Researcher: The surface this nanobody covers takes in a strand, a helix and nearby loops of a MoaD/ThiS family protein from Bacillota.

The target sequence is: MISIELALFATLRIYNPNGESSEPFKMQVPEGSTVAYLLETLKIPPGESKQVFINSCRQELDYVLQEGERVAVFPPIAGG

The starting nanobody is: QVQLVESGGGSVQAGGSLRLSCAASGVTGRIYQMGWFRQAPGKQREFVAAIRWADGITYYADSVKGRFTITRDNAKNTMYLQMDSLKPEDTAVYYCNAGIFDLEGILILYWGQGTQVTVSS

Modelled complex:
């Protein structure tokens, strides 16, 4: 098990399991869990340009989460 | 300690039915969501179905929609997967999965040990 912190922004706030909020919340997930798995568990629909940041770096959905990471997820950029 | 225990796996012929159960024990906070994943030999683990615990909203993979039904029994912390019209392609190990809050409000993701489902033609 690894510990992470997750924050959901803008329209994604409704997927916060603690109630609609952009406040970070803590999760414990199995070692080897990816960003994609995390989003699927929260039932956040897949998006073509969804923005995921870990340690101030944009990451892809297949990124494997590491202990203590802080994950920020934003919706796709409006304009389409 | 939270534990997920699957049961109900087995062998059936194509067109048959099985019902899987998953019971969560040791729950101290609240269950957020429970669901099923499966893994066939040589394939990646894939999502099958899930149910959100508070409101009972269900989710299904396209490959099982209309054939599988997920339900829950809140009083027993148990979910069920009714699998009808089974196909050989449904042969896999089925894993229970759950997101459960502890008393400190941390959402913890758990996996069961898996139960084998085999569908013969």
């Amino acid at each position: 098990m690894i510990s992470i912190e997750l924050a959901l922004f803008a329209t994604l706030r409704i997927y916060n399991p603690n109630g609609e909020s952009s406040e970070p919340f803590k999760m414990q997930v199995p070692e080897g869990s990816t960003v994609a798995y995390l989003l699927e568990t929260l039932k956040i629909p897949p998006g073509e340009s969804k923005q995921v940041f870990i340690n101030s770096c944009r990451q892809e959905l297949d990124y494997v989460l590491q202990e203590g990471e802080r994950v920020a997820v934003f919706p796709p950029i409006a304009g389409g | 300690q939270v534990q997920l225990v699957e049961s109900g796996g087995g062998s059936v012929q194509a067109g048959g039915s099985l019902r899987l159960s998953c019971a969560a024990s040791g729950v101290t906070g609240r269950i957020y969501q429970m669901g099923w994943f499966r893994q066939a030999p040589g394939k990646q683990r894939e999502f099958v179905a899930a149910i959100r615990w508070a409101d009972g909203i269900t989710y299904y993979a396209d490959s099982v929609k209309g054939r599988f039904t997920i339900t829950r029994d809140n009083a027993k912390n148990t979910m069920y997967l009714q699998m009808d019209s089974l196909k050989p392609e449904d042969t896999a190990v089925y894993y229970c999965n759950a997101g459960i809050f502890d008393l400190e409000g941390i959402l913890i993701l758990y996996w069961g040990q898996g139960t084998q489902v085999t569908v013969s033609s």

How do they meet?

Modeller: The binder's CDR3 runs along target strand residues K26 to V29, while CDR1, CDR2 and the framework help cover the P17 loop and the stretch from Y37 to K43. Numbering is sequential along each chain, not an antibody scheme. All structures and binding effects here are computed, with none measured in a laboratory.

Researcher: Binder L109 in CDR3 rests against target M27, V29, Y37 and T41, and its backbone hydrogen bonds to that of Q28. What does L109→R do?

Modeller: Computed binding goes down sharply, and the variant has no reliable placement on the target. Arginine probably pays heavily for bringing a charge into a largely nonpolar patch.

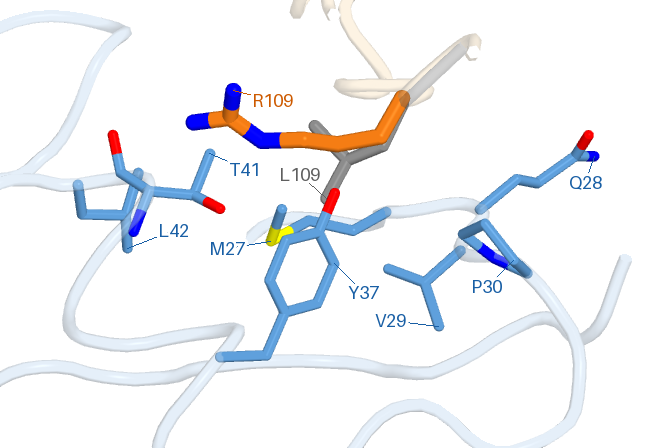
L109→R laid onto the earlier pose, with the old side chain gray, the new one orange, and target residues including M27, V29, Y37 and T41 blue. Here and below, any dashes link polar atoms that lie close in one sampled model; the text follows the consensus of the predictions, so the two can differ.

Researcher: Nearby, binder L107 touches target P17 and M27 and makes backbone hydrogen bonds with K26 and Q28. How does L107→V fare?

Modeller: It is a far poorer predicted binder, with an uncertain bound position. Valine is a carbon shorter and may be unable to reach both P17 and M27.

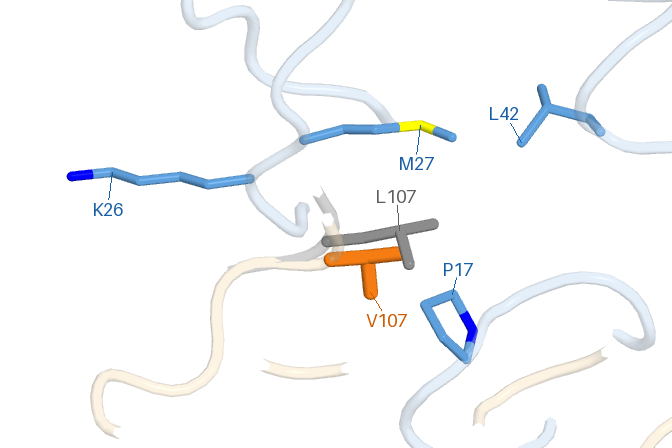
L107→V beside target P17, K26, M27 and L42.

Researcher: And L107→I, facing the same P17 and M27?

Modeller: That is much inferior by the score, and no dependable complex emerges. Isoleucine matches leucine in size but branches nearer the backbone, which suggests that shape matters here. The starting design remains the current lead.

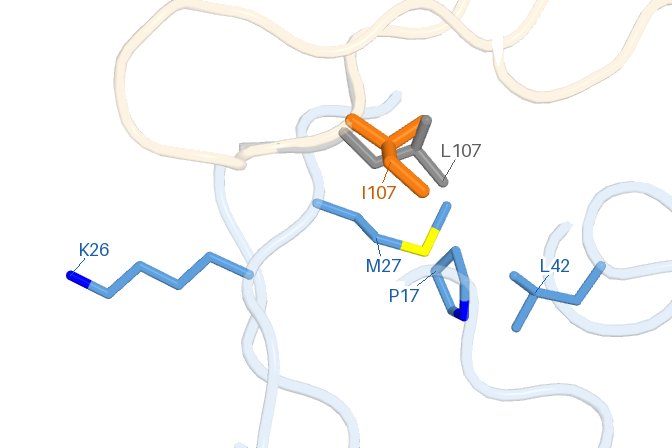
L107→I beside target P17, K26, M27 and L42.

Researcher: Binder G105 in CDR3 has no consistent contact with the target. What comes of G105→R?

Modeller: Computed binding goes up, and this variant becomes the current lead. The arginine only grazes target K26, so the contacts do not explain the gain. Replacing glycine might restrain the loop, but that is conjecture.

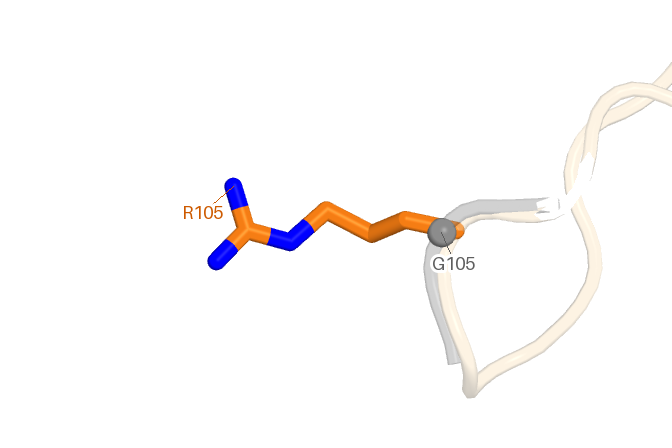
G105→R, with no target residue near enough to draw.

Researcher: With R105 in place, what about binder L109→Y, where leucine meets target M27, V29, Y37 and T41?

Modeller: It is expected to be a much weaker binder, and its position is unresolved. Tyrosine's rigid ring and polar hydroxyl may fit badly in a space that accommodates leucine.

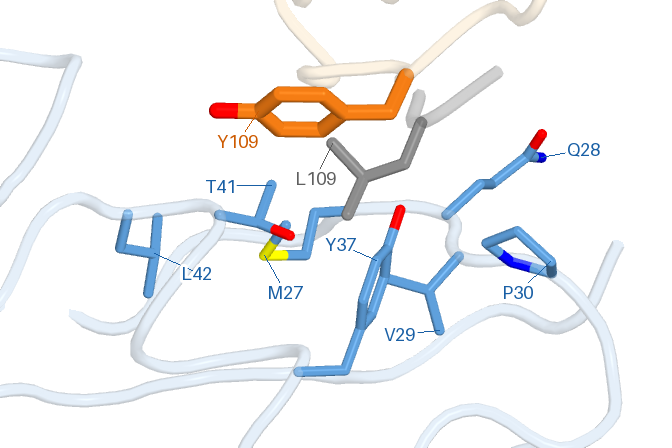
L109→Y among target residues including M27, V29, Y37 and T41.

Researcher: In CDR1, binder Q33 hydrogen bonds to the backbone of target T41. What happens with Q33→K?

Modeller: The result is a poorer predicted binder. Lysine still lies against T41, but the hydrogen bond is gone. The neutral amide seems better suited to this end of the helix, and a positive charge near target K43 could add a penalty.

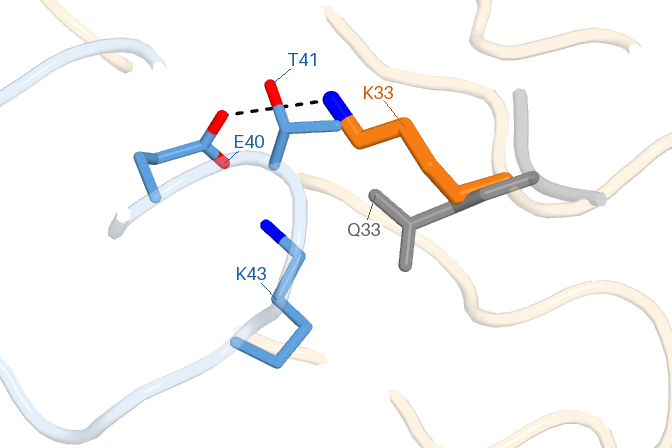
Q33→K beside target E40, T41 and K43.

Researcher: Its CDR1 neighbour Y32 leans on target P17 and L42. How does Y32→L compare with the current lead?

Modeller: It is far inferior by the score, with no trustworthy geometry to inspect. Leucine remains hydrophobic but lacks the flat aromatic face that often sits well against proline, which may account for the loss.

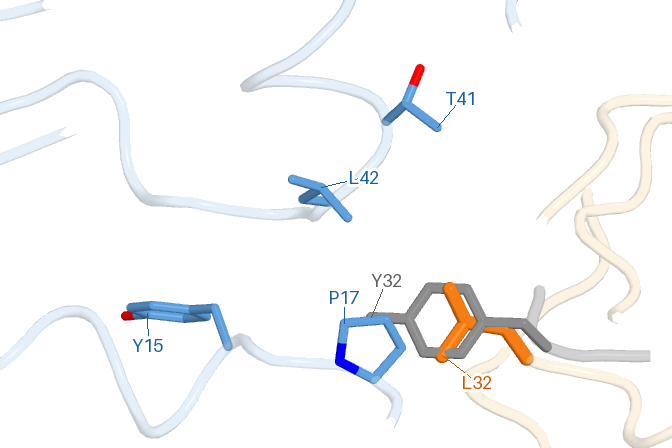
Y32→L beside target Y15, P17, T41 and L42.

Researcher: Binder Y59 in CDR2 lies against target K43. What does the mutation Y59→W give?

Modeller: Computed binding goes down. Tryptophan keeps the K43 contact, but elsewhere the binder's framework residue W111 comes away from target P30. The larger ring may shift how the whole nanobody sits.

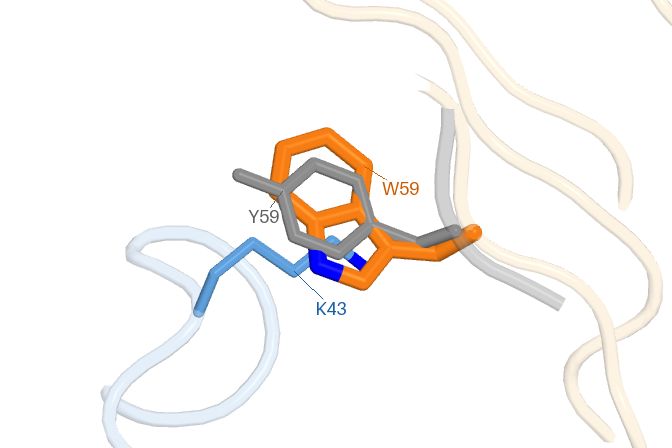
Y59→W beside target K43.

Researcher: Back in CDR3, binder I106 spans target K26, M27 and Q28. What about I106→N?

Modeller: That variant is expected to be a far weaker binder. Asparagine touches K26 but gives up M27 and Q28. A small polar amide probably cannot cover the strand as isoleucine's hydrocarbon branches do.

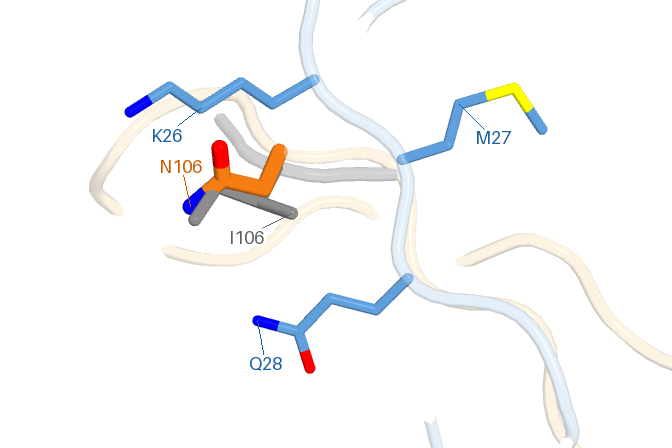
I106→N beside target K26, M27 and Q28.

Researcher: Binder N97, at the base of CDR3, hydrogen bonds to target Y37. How does the trial of N97→P turn out?

Modeller: Computed binding goes down steeply. Proline makes no lasting target contact, while binder I106 loses target M27 and binder L109 loses target Y37. Besides removing the hydrogen bond, proline constrains the backbone, so it plausibly disturbs the loop well beyond its own position.

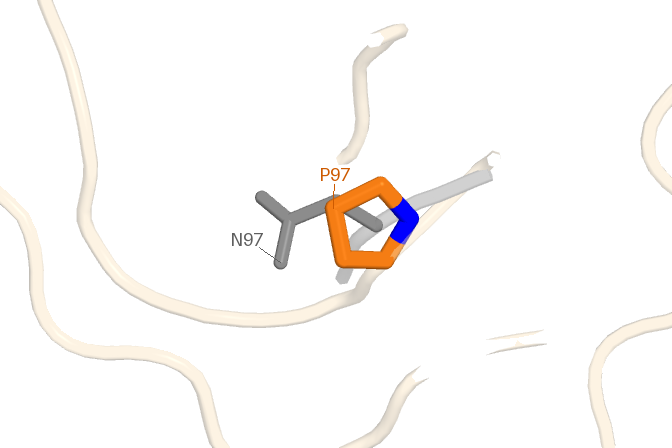
N97→P with the old binder laid onto the new pose, and no target residue near enough to draw.

Researcher: Binder R30 in CDR1 donates a hydrogen bond to the backbone of target P17. What follows from R30→Y?

Modeller: It is inferior by the score. Tyrosine finds no stable partner on the target. Arginine's long, flexible side chain can presumably reach a backbone carbonyl that the stiffer ring cannot.

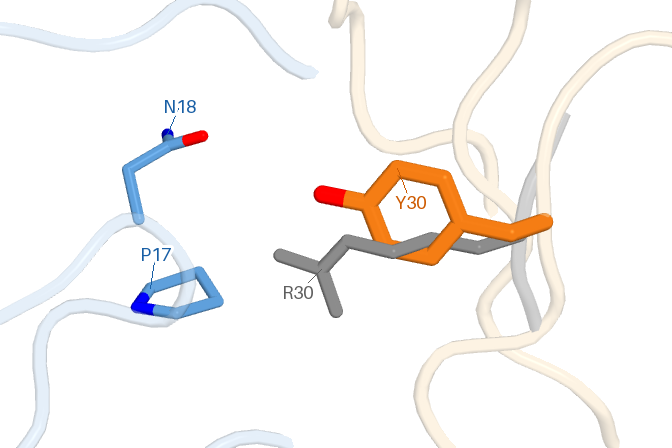
R30→Y beside target P17 and N18.

Researcher: Binder F101 in CDR3 rests on that same target loop, at P17 and N18. What does F101→Y do?

Modeller: It is a better predicted binder, so the current lead now carries both R105 and Y101. Tyrosine hydrogen bonds to N18 and to the backbone of P17. Its added hydroxyl likely satisfies polar groups that phenylalanine could only lie against, and this appears to outweigh the loss of the backbone hydrogen bond between binder L107 and target K26.

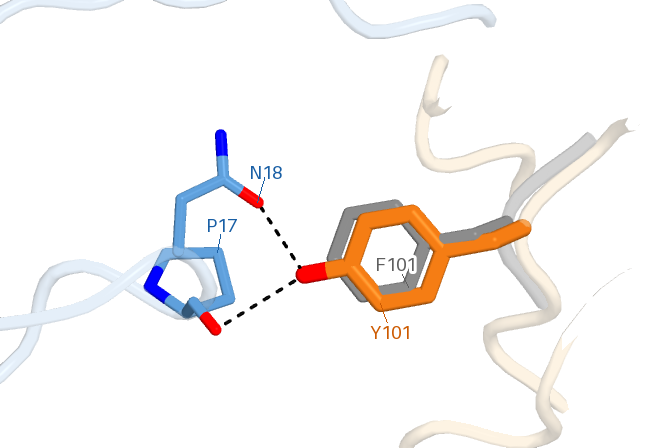
F101→Y beside target P17 and N18.

Researcher: In this design, binder L109 still contacts target M27, V29, Y37 and T41. How about L109→F?

Modeller: By the score, it is much inferior. Phenylalanine keeps M27, T41 and the backbone bond to Q28, and reaches L42, but loses V29 and Y37. Binder F37 also parts from target Y37, and binder L107 from target M27. The ring seems to displace its neighbours even without a polar group.

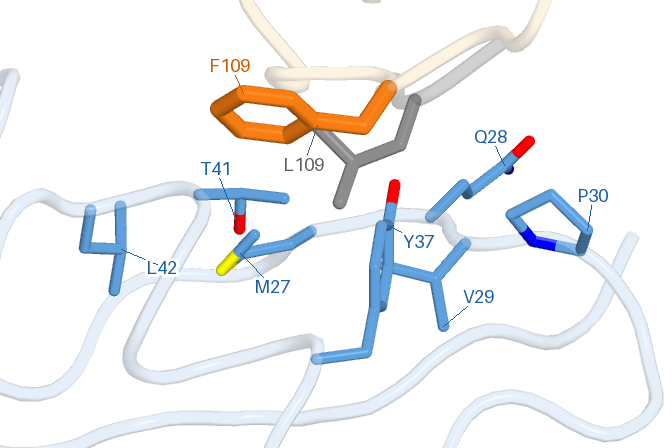
L109→F among target residues including M27, V29, Y37, T41 and L42.

Researcher: Between the two CDR3 leucines, binder I108 sits against target Q28. What is the effect of I108→H?

Modeller: A much weaker binder is expected, and the complex is too uncertain to assign contacts. Isoleucine favors an extended backbone, so histidine may both remove a nonpolar contact and loosen the pairing with the target strand.

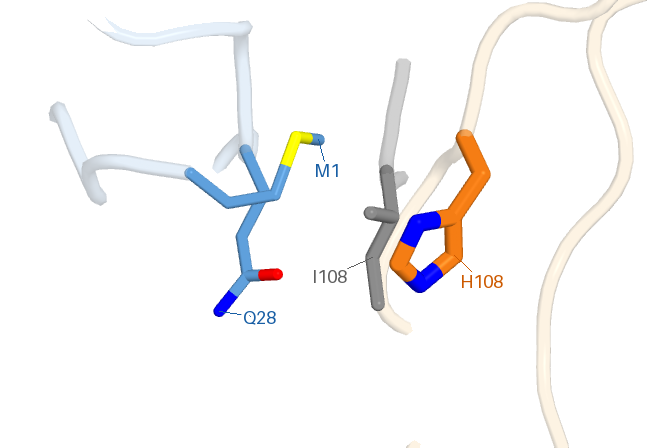
I108→H beside target M1 and Q28.

Researcher: Binder L107 now touches target P17 and M27, with a backbone bond to Q28. What about L107→Q?

Modeller: Computed binding goes down a long way, and no convincing arrangement is found. Glutamine has the reach, but its amide would probably give up water without finding good partners between proline and methionine.

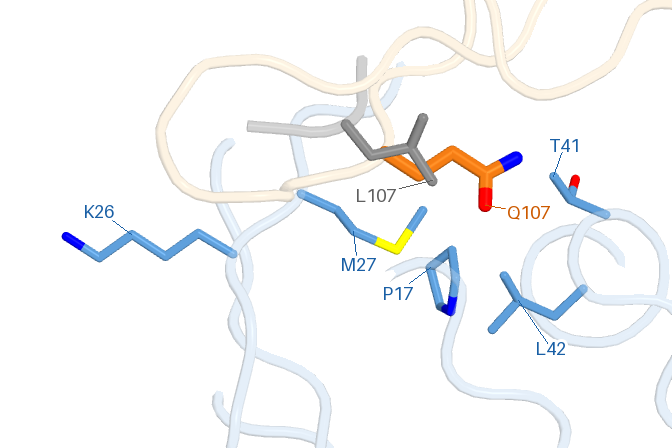
L107→Q laid onto the earlier pose, beside target P17, K26, M27, T41 and L42.

Researcher: What does binder L109→W do in the patch formed by target M27, V29, Y37 and T41?

Modeller: It makes a far poorer predicted binder. Tryptophan retains M27, V29, T41 and the Q28 backbone bond, but loses Y37, and binder L107 again loses target M27. As with phenylalanine, extra bulk appears to come at a neighbour's expense.

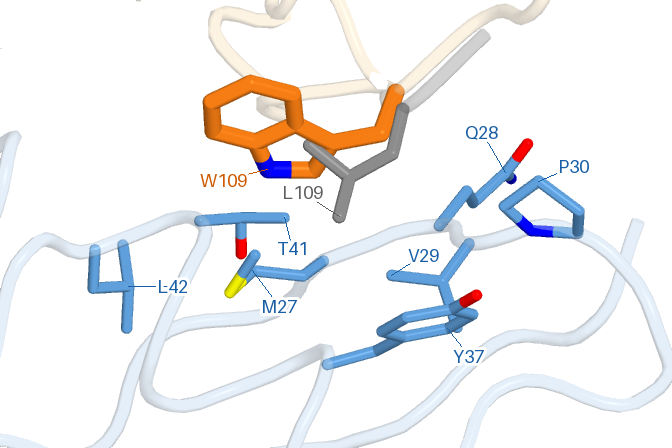
L109→W among target residues including M27, Q28, V29, Y37 and T41.

Researcher: Returning to binder Y59, whose ring lies on target K43, how does Y59→D fare?

Modeller: It is expected to be a much weaker binder, with no reliable docking position. Aspartate could in principle pair with lysine, but nothing here supports such a salt bridge. Since tryptophan costs less in its own trial, an aromatic surface against K43 may matter more than an opposite charge.

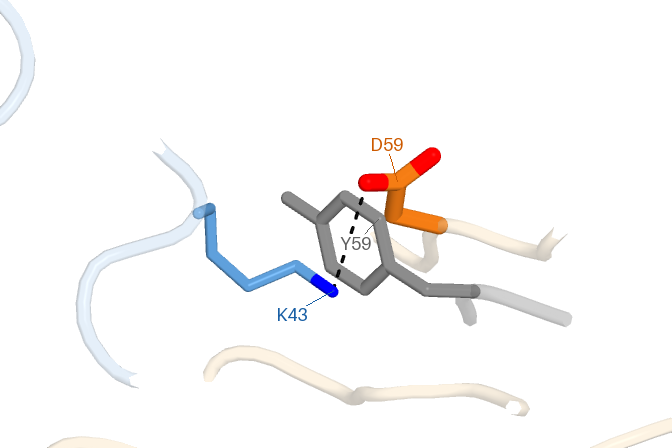
Y59→D beside target K43.

Researcher: What of binder L107→I with R105 and Y101 present, where leucine still meets target P17 and M27?

Modeller: Computed binding again goes down sharply, and the placement is uncertain. The same result in both backgrounds suggests that the preference for leucine's branching is local to this site.

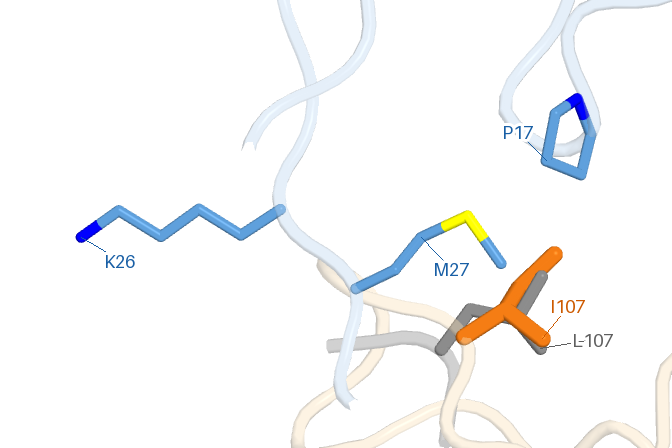
L107→I laid onto the earlier pose, beside target P17, K26 and M27.

Researcher: And binder L107→F, at that same contact with target P17 and M27?

Modeller: It is far inferior by the score and has no well-defined bound position. The ring may be too bulky. Together with valine, isoleucine and glutamine, it points to a site sensitive to size, shape and polarity alike.

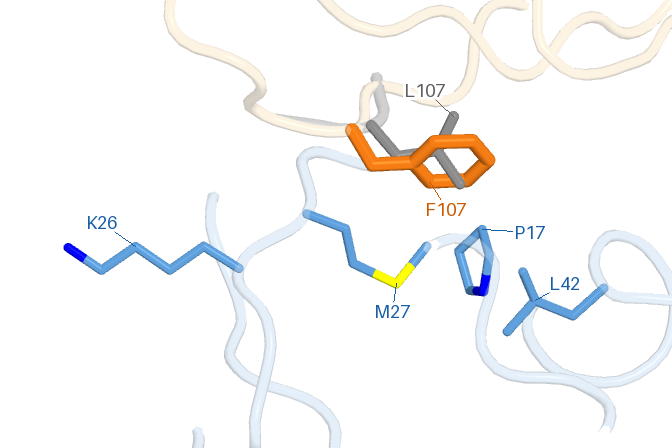
L107→F beside target P17, K26, M27 and L42.

Researcher: Which design is best overall?

Modeller: The one carrying G105→R and F101→Y. It is a far better predicted binder than the start, although confidence in its modelled interface is only moderate.

Its sequence is: QVQLVESGGGSVQAGGSLRLSCAASGVTGRIYQMGWFRQAPGKQREFVAAIRWADGITYYADSVKGRFTITRDNAKNTMYLQMDSLKPEDTAVYYCNAGIYDLERILILYWGQGTQVTVSS

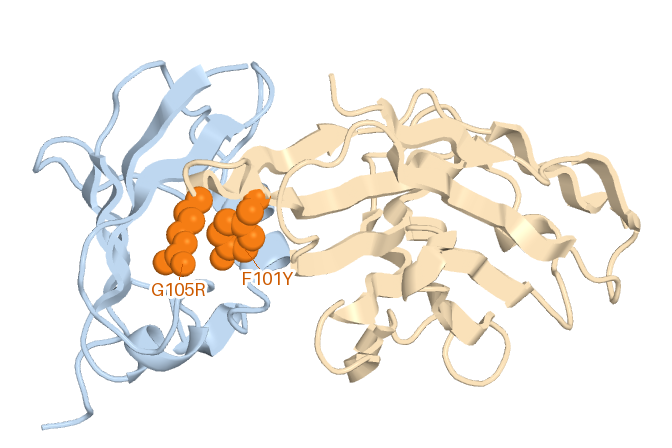
The whole final complex, with the target pale blue, the binder pale orange, and the changed side chains R105 and Y101 as orange spheres.

Researcher: So what does this target want from a binder?

Modeller: The predictions favor a hydrophobic CDR3 stretch whose backbone pairs with target Q28. Binder I106 and I108 cover the strand, L107 fits against target P17 and M27, and L109 sits among M27, V29, Y37 and T41. At both leucine positions, every replacement tried lowers computed binding greatly.

Around that core, they favor hydrogen bonds from binder Q33 to the target's T41 backbone, from binder N97 to target Y37, and from binder Y101 to target P17 and N18. Tyrosine is also preferred at binder position 32, against target P17, and at 59, against target K43. Arginine is favored over glycine at binder position 105 and over tyrosine at 30, though neither arginine shows a steady contact in the final model. Framework residues F37, F47 and W111 cover the target helix and its flanks, but no trial tests them.

The predictions argue against polar or charged side chains in the hydrophobic stretch, aromatic rings in place of either leucine, branching next to the backbone at 107, and proline at the base of CDR3.